# Substitutions in an antibody Fv against an ArsR family regulator

The target was an ArsR family transcriptional regulator from Candidatus Aenigmatarchaeota archaeon.

Target sequence: MKPNEYLDEISYLFASSLSRKILIAIDILSFTTPTVIAKIIKTSPSNVSTKLIKLREKGLVVCLTPERKKGRIYGLTKKGEYVIKFFDGYKAELNLNRELFEIKYVGSKIKRL

Starting Fv, numbered sequentially along each chain: VH: QVQLQESGPGLVAPSQSLSITCTVSGFSLTLYKINWVRQPPGKGLEWLGMITGNGKTAYNSALKSRLSISKDNSKSQVFLKMNSLHTDDTARYYCARQEYNQILYWGQGTTLTVSS VL: DIVLTQSPASLSASVGETVTITCRASGNVPGIIAWYQQKQGKSPQLLVYYGSYLDDGVPSRFSGSGSGTQYSLKINSLQPDDFGSYYCQHSFDNPYTFGGGTKLEIK

Folding the sequences together gives this model.
């Protein structure tokens, strides 16, 4: 992995732990909503939504359901997946433990509807 | 370099059981989902199931009573088992790594013929 | 289960033509659709992910579009190397499913 690619994005993620946590949560869940992210990283949905705007501007995430007014689903772009692998050692910041996997499993069942 | 290679018995009688092994290299099975897909001769692709990095499975709804997917992370092997084989199970069987929420890396596949 | 219905099942076209293949989902798959190309005797290869993003190395004459339950793959300026079978596939929810496929033959 060559970190000199996407230096602006990597620098931003070093500077913003909230943005890192959001990106890691999306990576783990494959795709999710701001409400689910907020629960996982223990912050408000409005904080998540603000950071998602910036992450989208940097080309790291995509809104898969832009037509929706609520319950918008976000995924990682290829660039986002590449960049977040540079931060694999930071997964401990989310306490990527059994609770995260259990939330993902329950969230997947809920989202199927 | 990411590689997946399927190996299986080739020919099996009806009503018997199948075991196909997917051997992977260039990545850890603990980090990626592995999908199984089959293709009968001259026909389309059929998703069979998958196993996640932490060992959770999901299966094709019509086949799930006959399917089992497991893995051995230390041997870099994923196993597909199918019971009660029919001639309709004749197909090429693929294992594939899921990447970017899509299936990107495919094995070459191995052919199973179910015939008496 | 979400069923993907591809249309047409087979298609003949000349080099240089533009063709469109459609994929209709029986339930909403919010942009989580991939398109695969399979040449005879080969494993499938990813063309498009998330409905409209080209995989690395895929020529820009390929494009994907759609949302909700309706998706399409367009091939502009068809080349001889483009003949083969095309499949849509969703990974929104378990089980994943493939469309029935479209066989593209060059006249």

All structures and binding outcomes described here were predicted by computation rather than measured.

## Step 1: light I32->T, D56->W and N94->G

Light I32->T, D56->W and N94->G weakened predicted binding relative to the starting design, which remained the current lead. Light I32, in CDR-L1, had rested against target F31 and L64, whereas the other two positions had no stable contact. The variant could not be placed reliably, but a smaller, polar threonine may have suited that hydrophobic patch poorly.

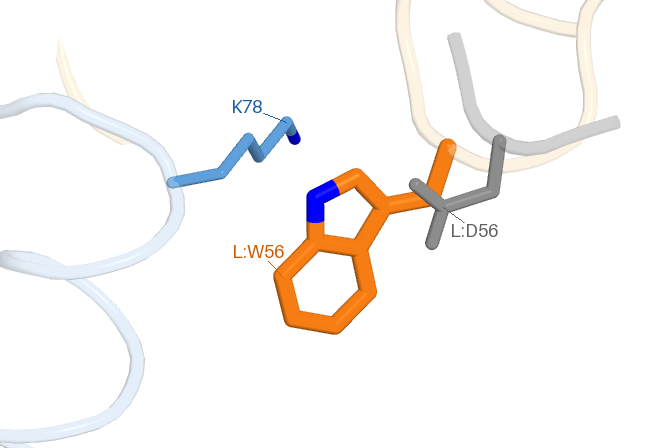
Light D56->W near target K78, with the old side chain gray, the new one orange and target residues blue. Only one of the repeated predictions is pictured each time, with dashes for its possible hydrogen bonds; the discussion ignores those that don't recur across predictions.

## Step 2: light Y53->W, D55->Y and D56->W

The calculation disfavored light Y53->W, D55->Y and D56->W, all in CDR-L2. Light Y53 had packed against target V62, and light D55 had formed a salt bridge with target K78. No dependable pose emerged, although removing two carboxylates near that lysine was a plausible cost.

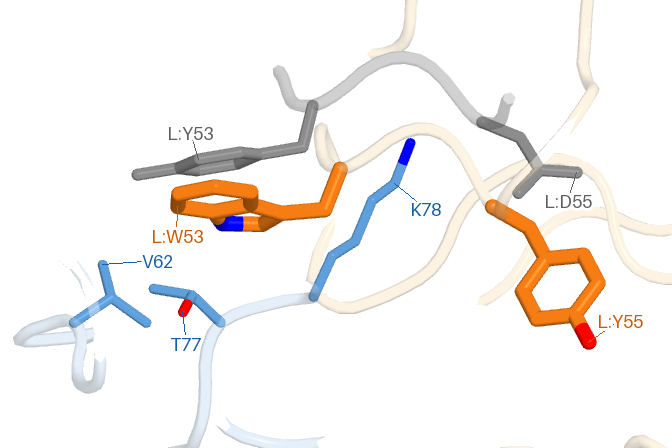
Light Y53->W and D55->Y with target V62, T77 and K78.

## Step 3: light Y50->R, D55->E and F92->Y

Predicted affinity fell with light Y50->R, D55->E and F92->Y. Light Y50 had covered target V62 and L64 while hydrogen bonding to the target L76 backbone, and light F92, in CDR-L3, had met target F31. The new contacts were uncertain. Two substitutions were conservative, so suspicion fell mainly on arginine replacing a ring on a nonpolar surface.

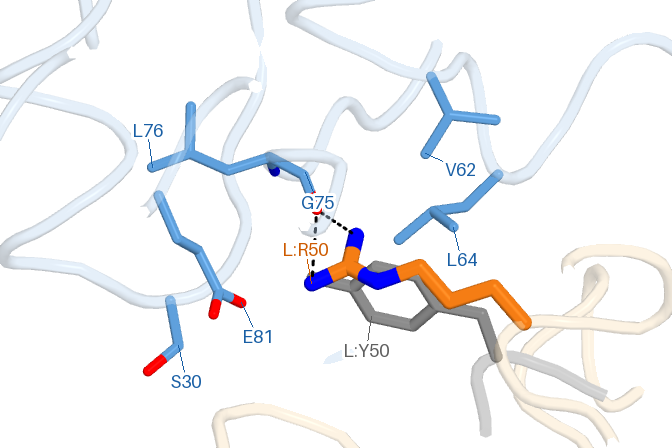
Light Y50->R with target residues including V62, L64 and L76.

## Step 4: light Y49->W, F92->L and D93->Y

Light Y49->W, F92->L and D93->Y were predicted to impair binding. Light Y49, a framework residue, had lain against target K78, while light D93 had no regular partner. Added bulk near the lysine or loss of the ring facing target F31 might have mattered, but the model was too uncertain to tell.

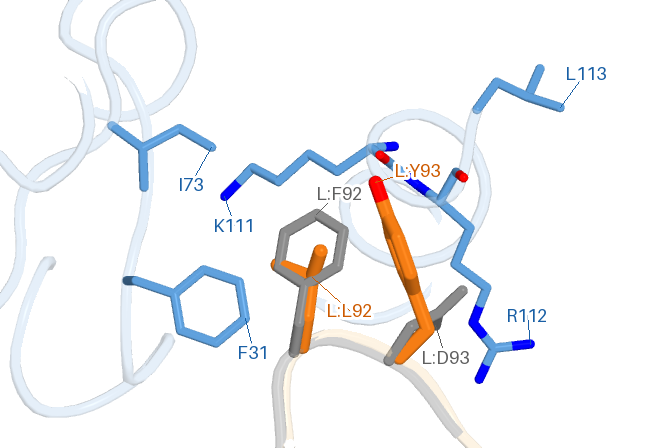
Light F92->L and D93->Y, overlaid on the earlier pose, with target F31, I73 and K111 to L113.

## Step 5: heavy L104->V, light I32->L and light Y53->R

With heavy L104->V, light I32->L and light Y53->R, predicted binding was stronger, and this variant became the current lead. Light L32 kept the packing against target F31 and L64, light R53 only grazed target V62 and T77, and heavy position 104 still made no lasting contact.

The Fv shifted, bringing heavy Y32 against target K85 and letting heavy K33 hydrogen bond to target S30. The gain may have come from this repositioning, which could not be assigned to any one substitution.

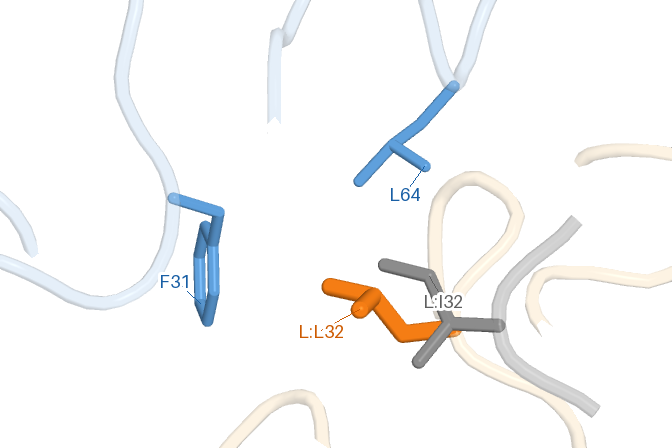
Light I32->L beside target F31 and L64.

## Step 6: heavy Y32->F, heavy Y100->R and light R53->K

Heavy Y32->F, heavy Y100->R and light R53->K sharply lowered predicted affinity. Heavy Y100, in CDR-H3, had packed against target K78 and hydrogen bonded through its backbone to target E81. With no trustworthy pose, repulsion between the new arginine and target K78 remained a conjecture. The other substitutions were chemically milder, at positions facing target K85 and V62.

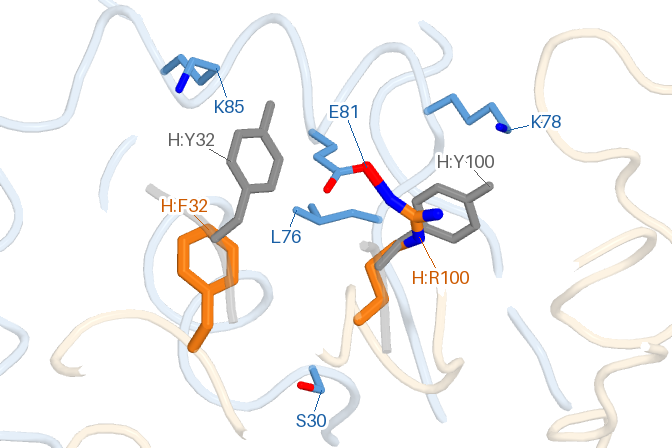
Heavy Y100->R and Y32->F with target residues including K78, E81 and K85.

## Step 7: heavy L31->S, heavy I103->L and light L32->I

Heavy L31->S, heavy I103->L and light L32->I were disfavored by the calculation. Heavy position 31 lost its backbone hydrogen bond to target K85, heavy position 103 stayed unengaged, and light I32 reached target F31 but not L64. Isoleucine had reached both in the starting design, so that loss probably depended on the pose.

As the Fv moved, heavy Y100 gained contacts with target D27 and L76, and heavy E99 left the like-charged target E81. These apparently did not offset the losses, which included both contacts gained in step 5.

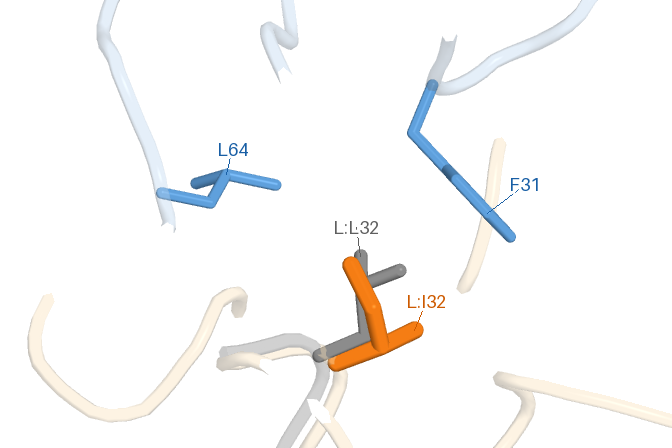
Light L32->I beside target F31 and L64.

## Step 8: light Y49->H, D56->G and F92->L

Predicted binding was much weaker after light Y49->H, D56->G and F92->L. In the current lead, light Y49 brushed target K78, light D56 formed a salt bridge with it, and light F92 contacted target F31 and K109. The variant's placement was unresolved, but giving up a charge pair and a phenyl ring together was probably costly.

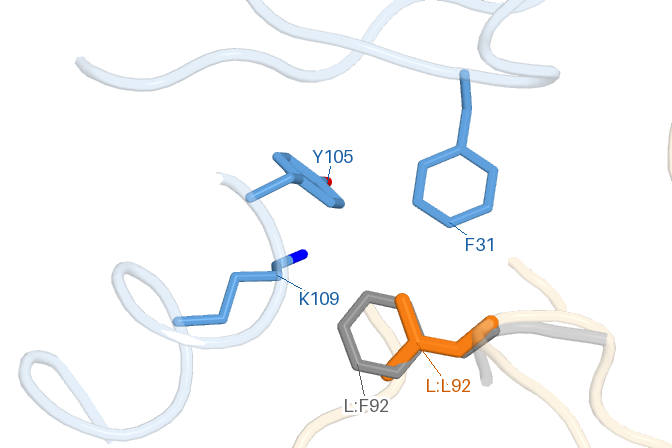
Light F92->L, overlaid on the earlier pose, with target F31, Y105 and K109.

## Step 9: light P30->R, Y49->F and F92->V

The calculation strongly disfavored light P30->R, Y49->F and F92->V. Light P30 had sat against target I73 and may also have stiffened CDR-L1. No reliable complex was obtained. This was another setback involving an aliphatic residue at light position 92, suggesting that target F31 preferred an aromatic partner, though other substitutions always accompanied the change.

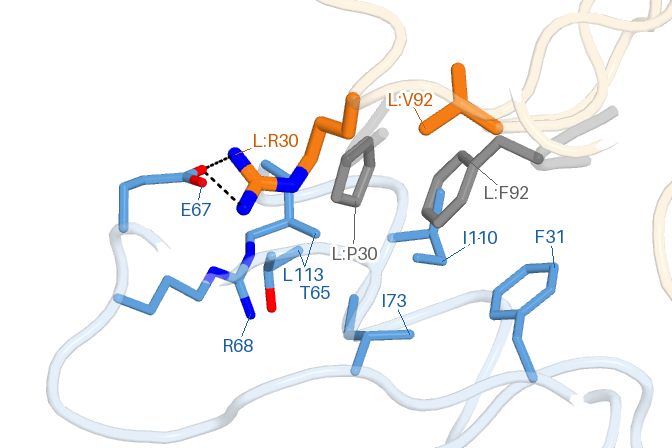
Light P30->R and F92->V with target residues including F31, R68 and I73.

## Step 10: light G31->S, D93->N and Y96->W

Predicted affinity rose with light G31->S, D93->N and Y96->W, and all three were carried forward. Where glycine had scarcely reached target L64, light S31 packed against it and hydrogen bonded to its backbone. Light positions 93 and 96 had no consistent contact before or after, and a shift in pose cost heavy N101 its hydrogen bond to the target S30 backbone. A small hydroxyl side chain suits exposed backbone, making serine the likeliest contributor, although it was not tested alone.

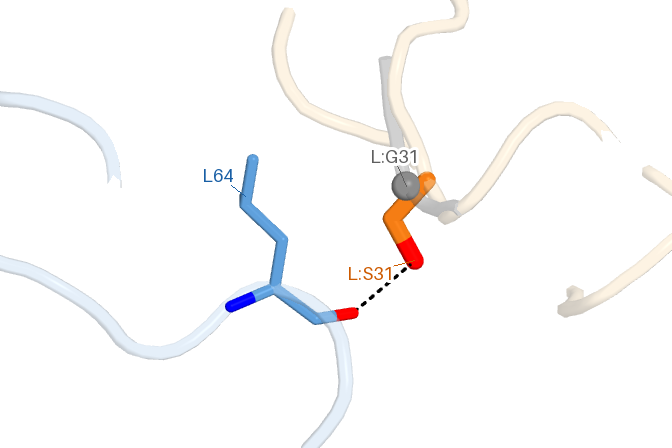
Light G31->S beside target L64, with the old binder overlaid on the new pose.

## Step 11: heavy Y100->F, light P30->N and light D55->G

Heavy Y100->F, light P30->N and light D55->G were predicted to impair binding severely. They removed the hydroxyl from the ring lying against target K78 and E81, the proline touching target I73, and a salt bridge to target K78. Any of these could have contributed, and no credible pose was available to distinguish them.

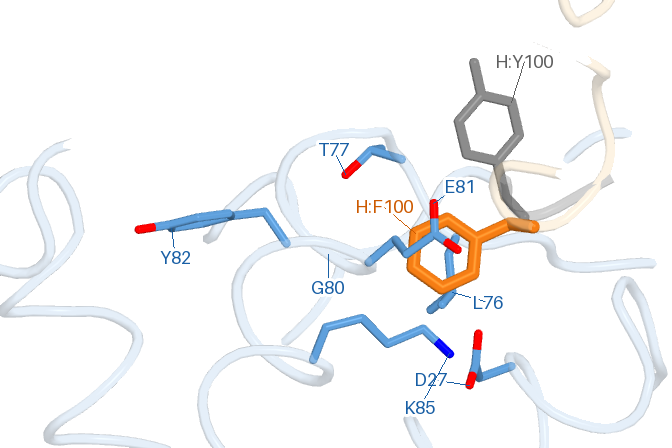
Heavy Y100->F, overlaid on the earlier pose, with target residues including D27, L76 and E81.

## Step 12: heavy Y32->Q, heavy Y100->G and light R53->S

Heavy Y32->Q, heavy Y100->G and light R53->S gave weaker predicted binding. Heavy G100 retained the backbone hydrogen bond to target E81 but lacked the ring's packing. Heavy Q32 only skimmed target K85, light S53 lost touch with target V62 and T77, and the altered pose broke the backbone bond from heavy L31 to target K85. The smaller side chains seemed to leave too little surface in contact.

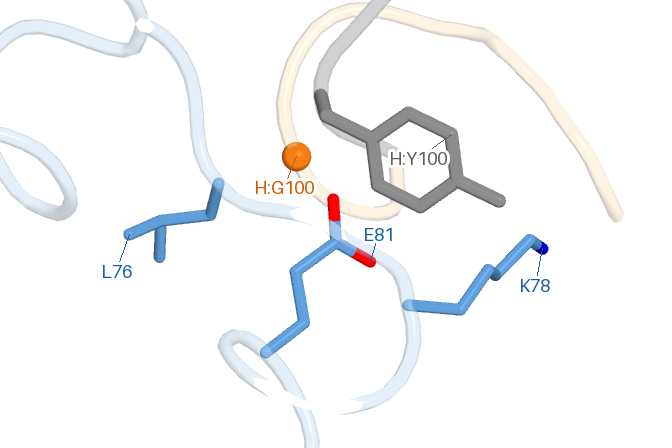
Heavy Y100->G with target L76, K78 and E81.

## Step 13: light F92->Y

Light F92->Y left predicted affinity essentially unchanged and was not retained. Despite a shift in pose, tyrosine met target F31 as phenylalanine had. The ring appeared sufficient, with no evident benefit from the hydroxyl.

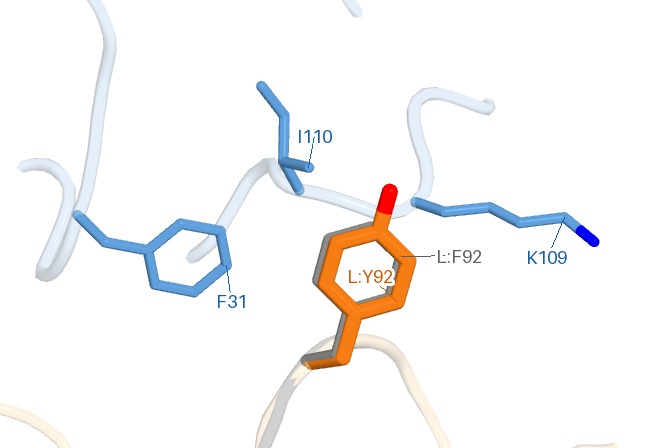
Light F92->Y with target F31, K109 and I110, the old binder overlaid on the new pose.

## Step 14: heavy Q102->R

Heavy Q102->R was predicted to improve binding and entered the current lead. The CDR-H3 glutamine had no steady partner, whereas arginine formed a salt bridge with target E81, despite lying near the positive target K78. In the adjusted pose, heavy Y100 hydrogen bonded to target D27 and packed against target D27 and S30, while heavy L31 and Y32 gave up contacts around target K85 and D88. The salt bridge and reseated tyrosine presumably outweighed those costs.

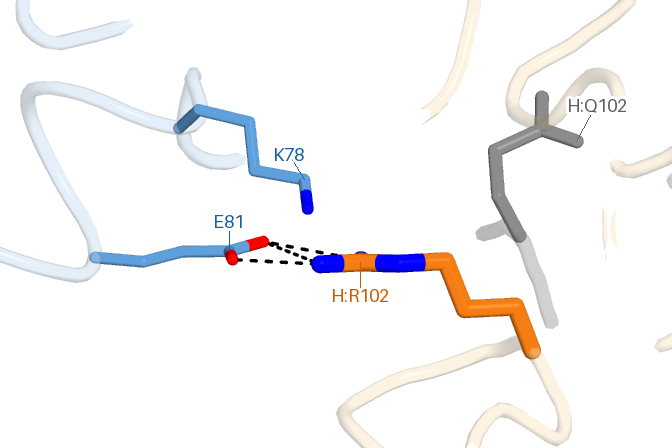
Heavy Q102->R with target K78 and E81.

## Step 15: heavy I34->V

The calculation was largely indifferent to heavy I34->V, so the current lead stood. Neither residue at this CDR-H1 position engaged the target persistently, and the slightly smaller side chain seemed tolerated.

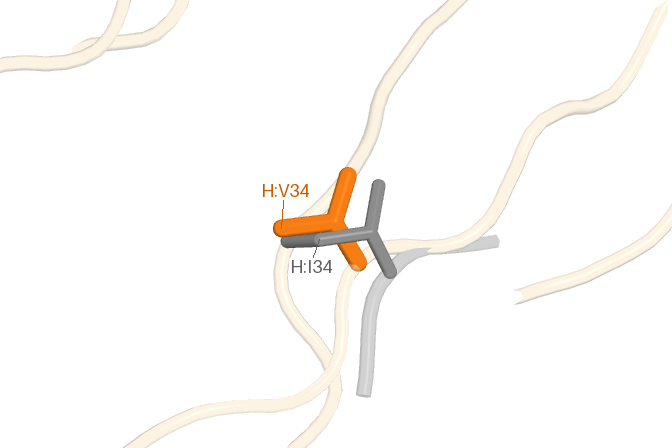
Heavy I34->V, with no target residue close enough to draw.

## Step 16: light P30->Q, L32->M and N93->Y

Predicted affinity fell steeply with light P30->Q, L32->M and N93->Y. Light Q30 touched target T65 as well as I73, light M32 kept target F31 and L64, and light Y93 reached target K111. Light F92 also gained target I73, but light Y50 lost its hydrogen bond to the target L76 backbone. That loss or a more flexible CDR-L1 may have contributed, though the contacts did not explain so large a fall.

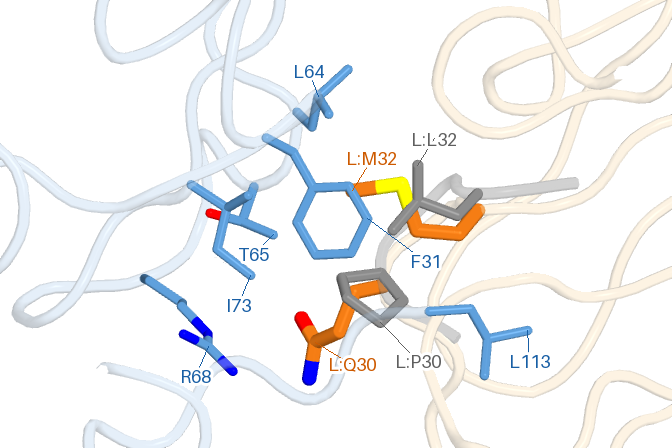
Light P30->Q and L32->M with target residues including F31, L64, T65 and I73.

## Step 17: heavy G53->T

With heavy G53->T, predicted binding stayed about level, and glycine was kept. This CDR-H2 position made no sustained target contact with either residue.

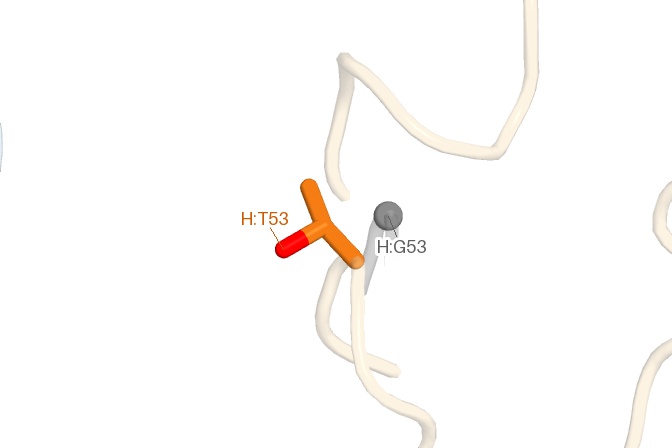
Heavy G53->T, with no target residue within drawing range.

## Step 18: light S31->E, L32->V and N94->P

Light S31->E, L32->V and N94->P were strongly disfavored by the calculation. Light S31 had bonded to the target L64 backbone, light L32 had covered target F31 and L64, and light N94 had no stable partner. The new arrangement was uncertain, but charged glutamate cannot donate a hydrogen bond as serine can, and valine may have been too short for the patch.

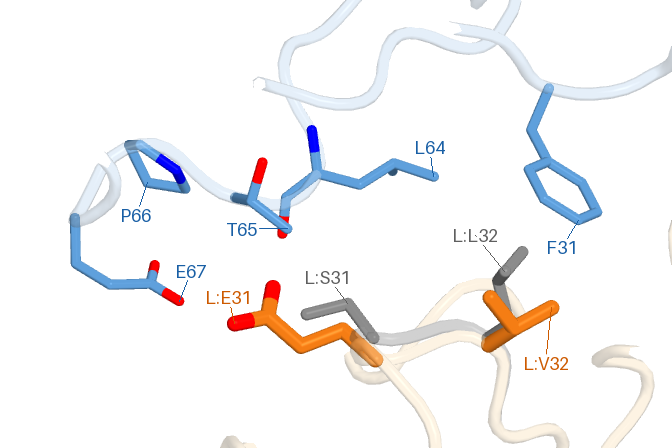
Light S31->E and L32->V, overlaid on the earlier pose, with target F31 and L64 to E67.

## The resulting design

The best design came from step 14, with predicted binding far stronger than at the start and a confidently modelled interface. It carried heavy Q102->R and L104->V, together with light G31->S, I32->L, Y53->R, D93->N and Y96->W.

Final Fv: VH: QVQLQESGPGLVAPSQSLSITCTVSGFSLTLYKINWVRQPPGKGLEWLGMITGNGKTAYNSALKSRLSISKDNSKSQVFLKMNSLHTDDTARYYCARQEYNRIVYWGQGTTLTVSS VL: DIVLTQSPASLSASVGETVTITCRASGNVPSLIAWYQQKQGKSPQLLVYYGSRLDDGVPSRFSGSGSGTQYSLKINSLQPDDFGSYYCQHSFNNPWTFGGGTKLEIK

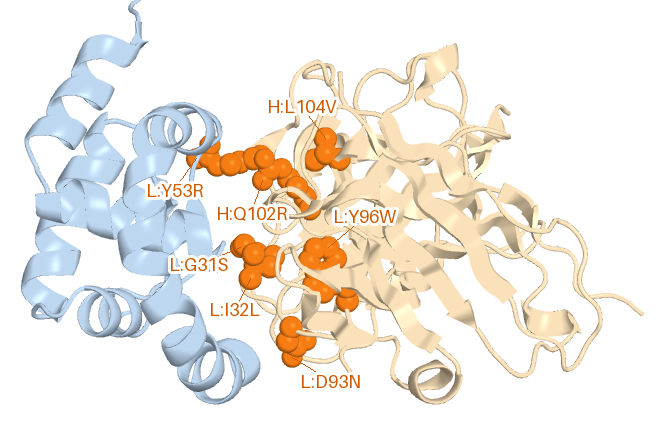
The final complex, with the target pale blue, the binder pale orange and side chains that differ from the start as orange spheres.

## What the predictions favored

The predictions favored hydrophobic and aromatic cover for target F31, V62, L64 and I73. This came from proline at light 30, leucine at light 32, tyrosine at light 50, and either phenylalanine or tyrosine at light 92. Hydroxyl-bearing light S31 and Y50 added hydrogen bonds to the target backbone at L64 and L76.

The charged part of the site was best matched by opposite charges, with light D55 and D56 at target K78 and heavy R102 at target E81. That arginine was the only gain isolated to a single substitution. Nearby, heavy Y100 supplied broad packing and a hydrogen bond to target D27, while light Y49 lay against target K78 and heavy N54 hydrogen bonded to target E99.

The calculation disfavored combinations that removed the CDR-L2 acids, replaced light P30, light Y50 or heavy Y100, took the ring from light 92, or put an acid at light 31. Because these substitutions came in groups, their individual costs remained inferred. Additional contacts alone did not ensure stronger predicted binding.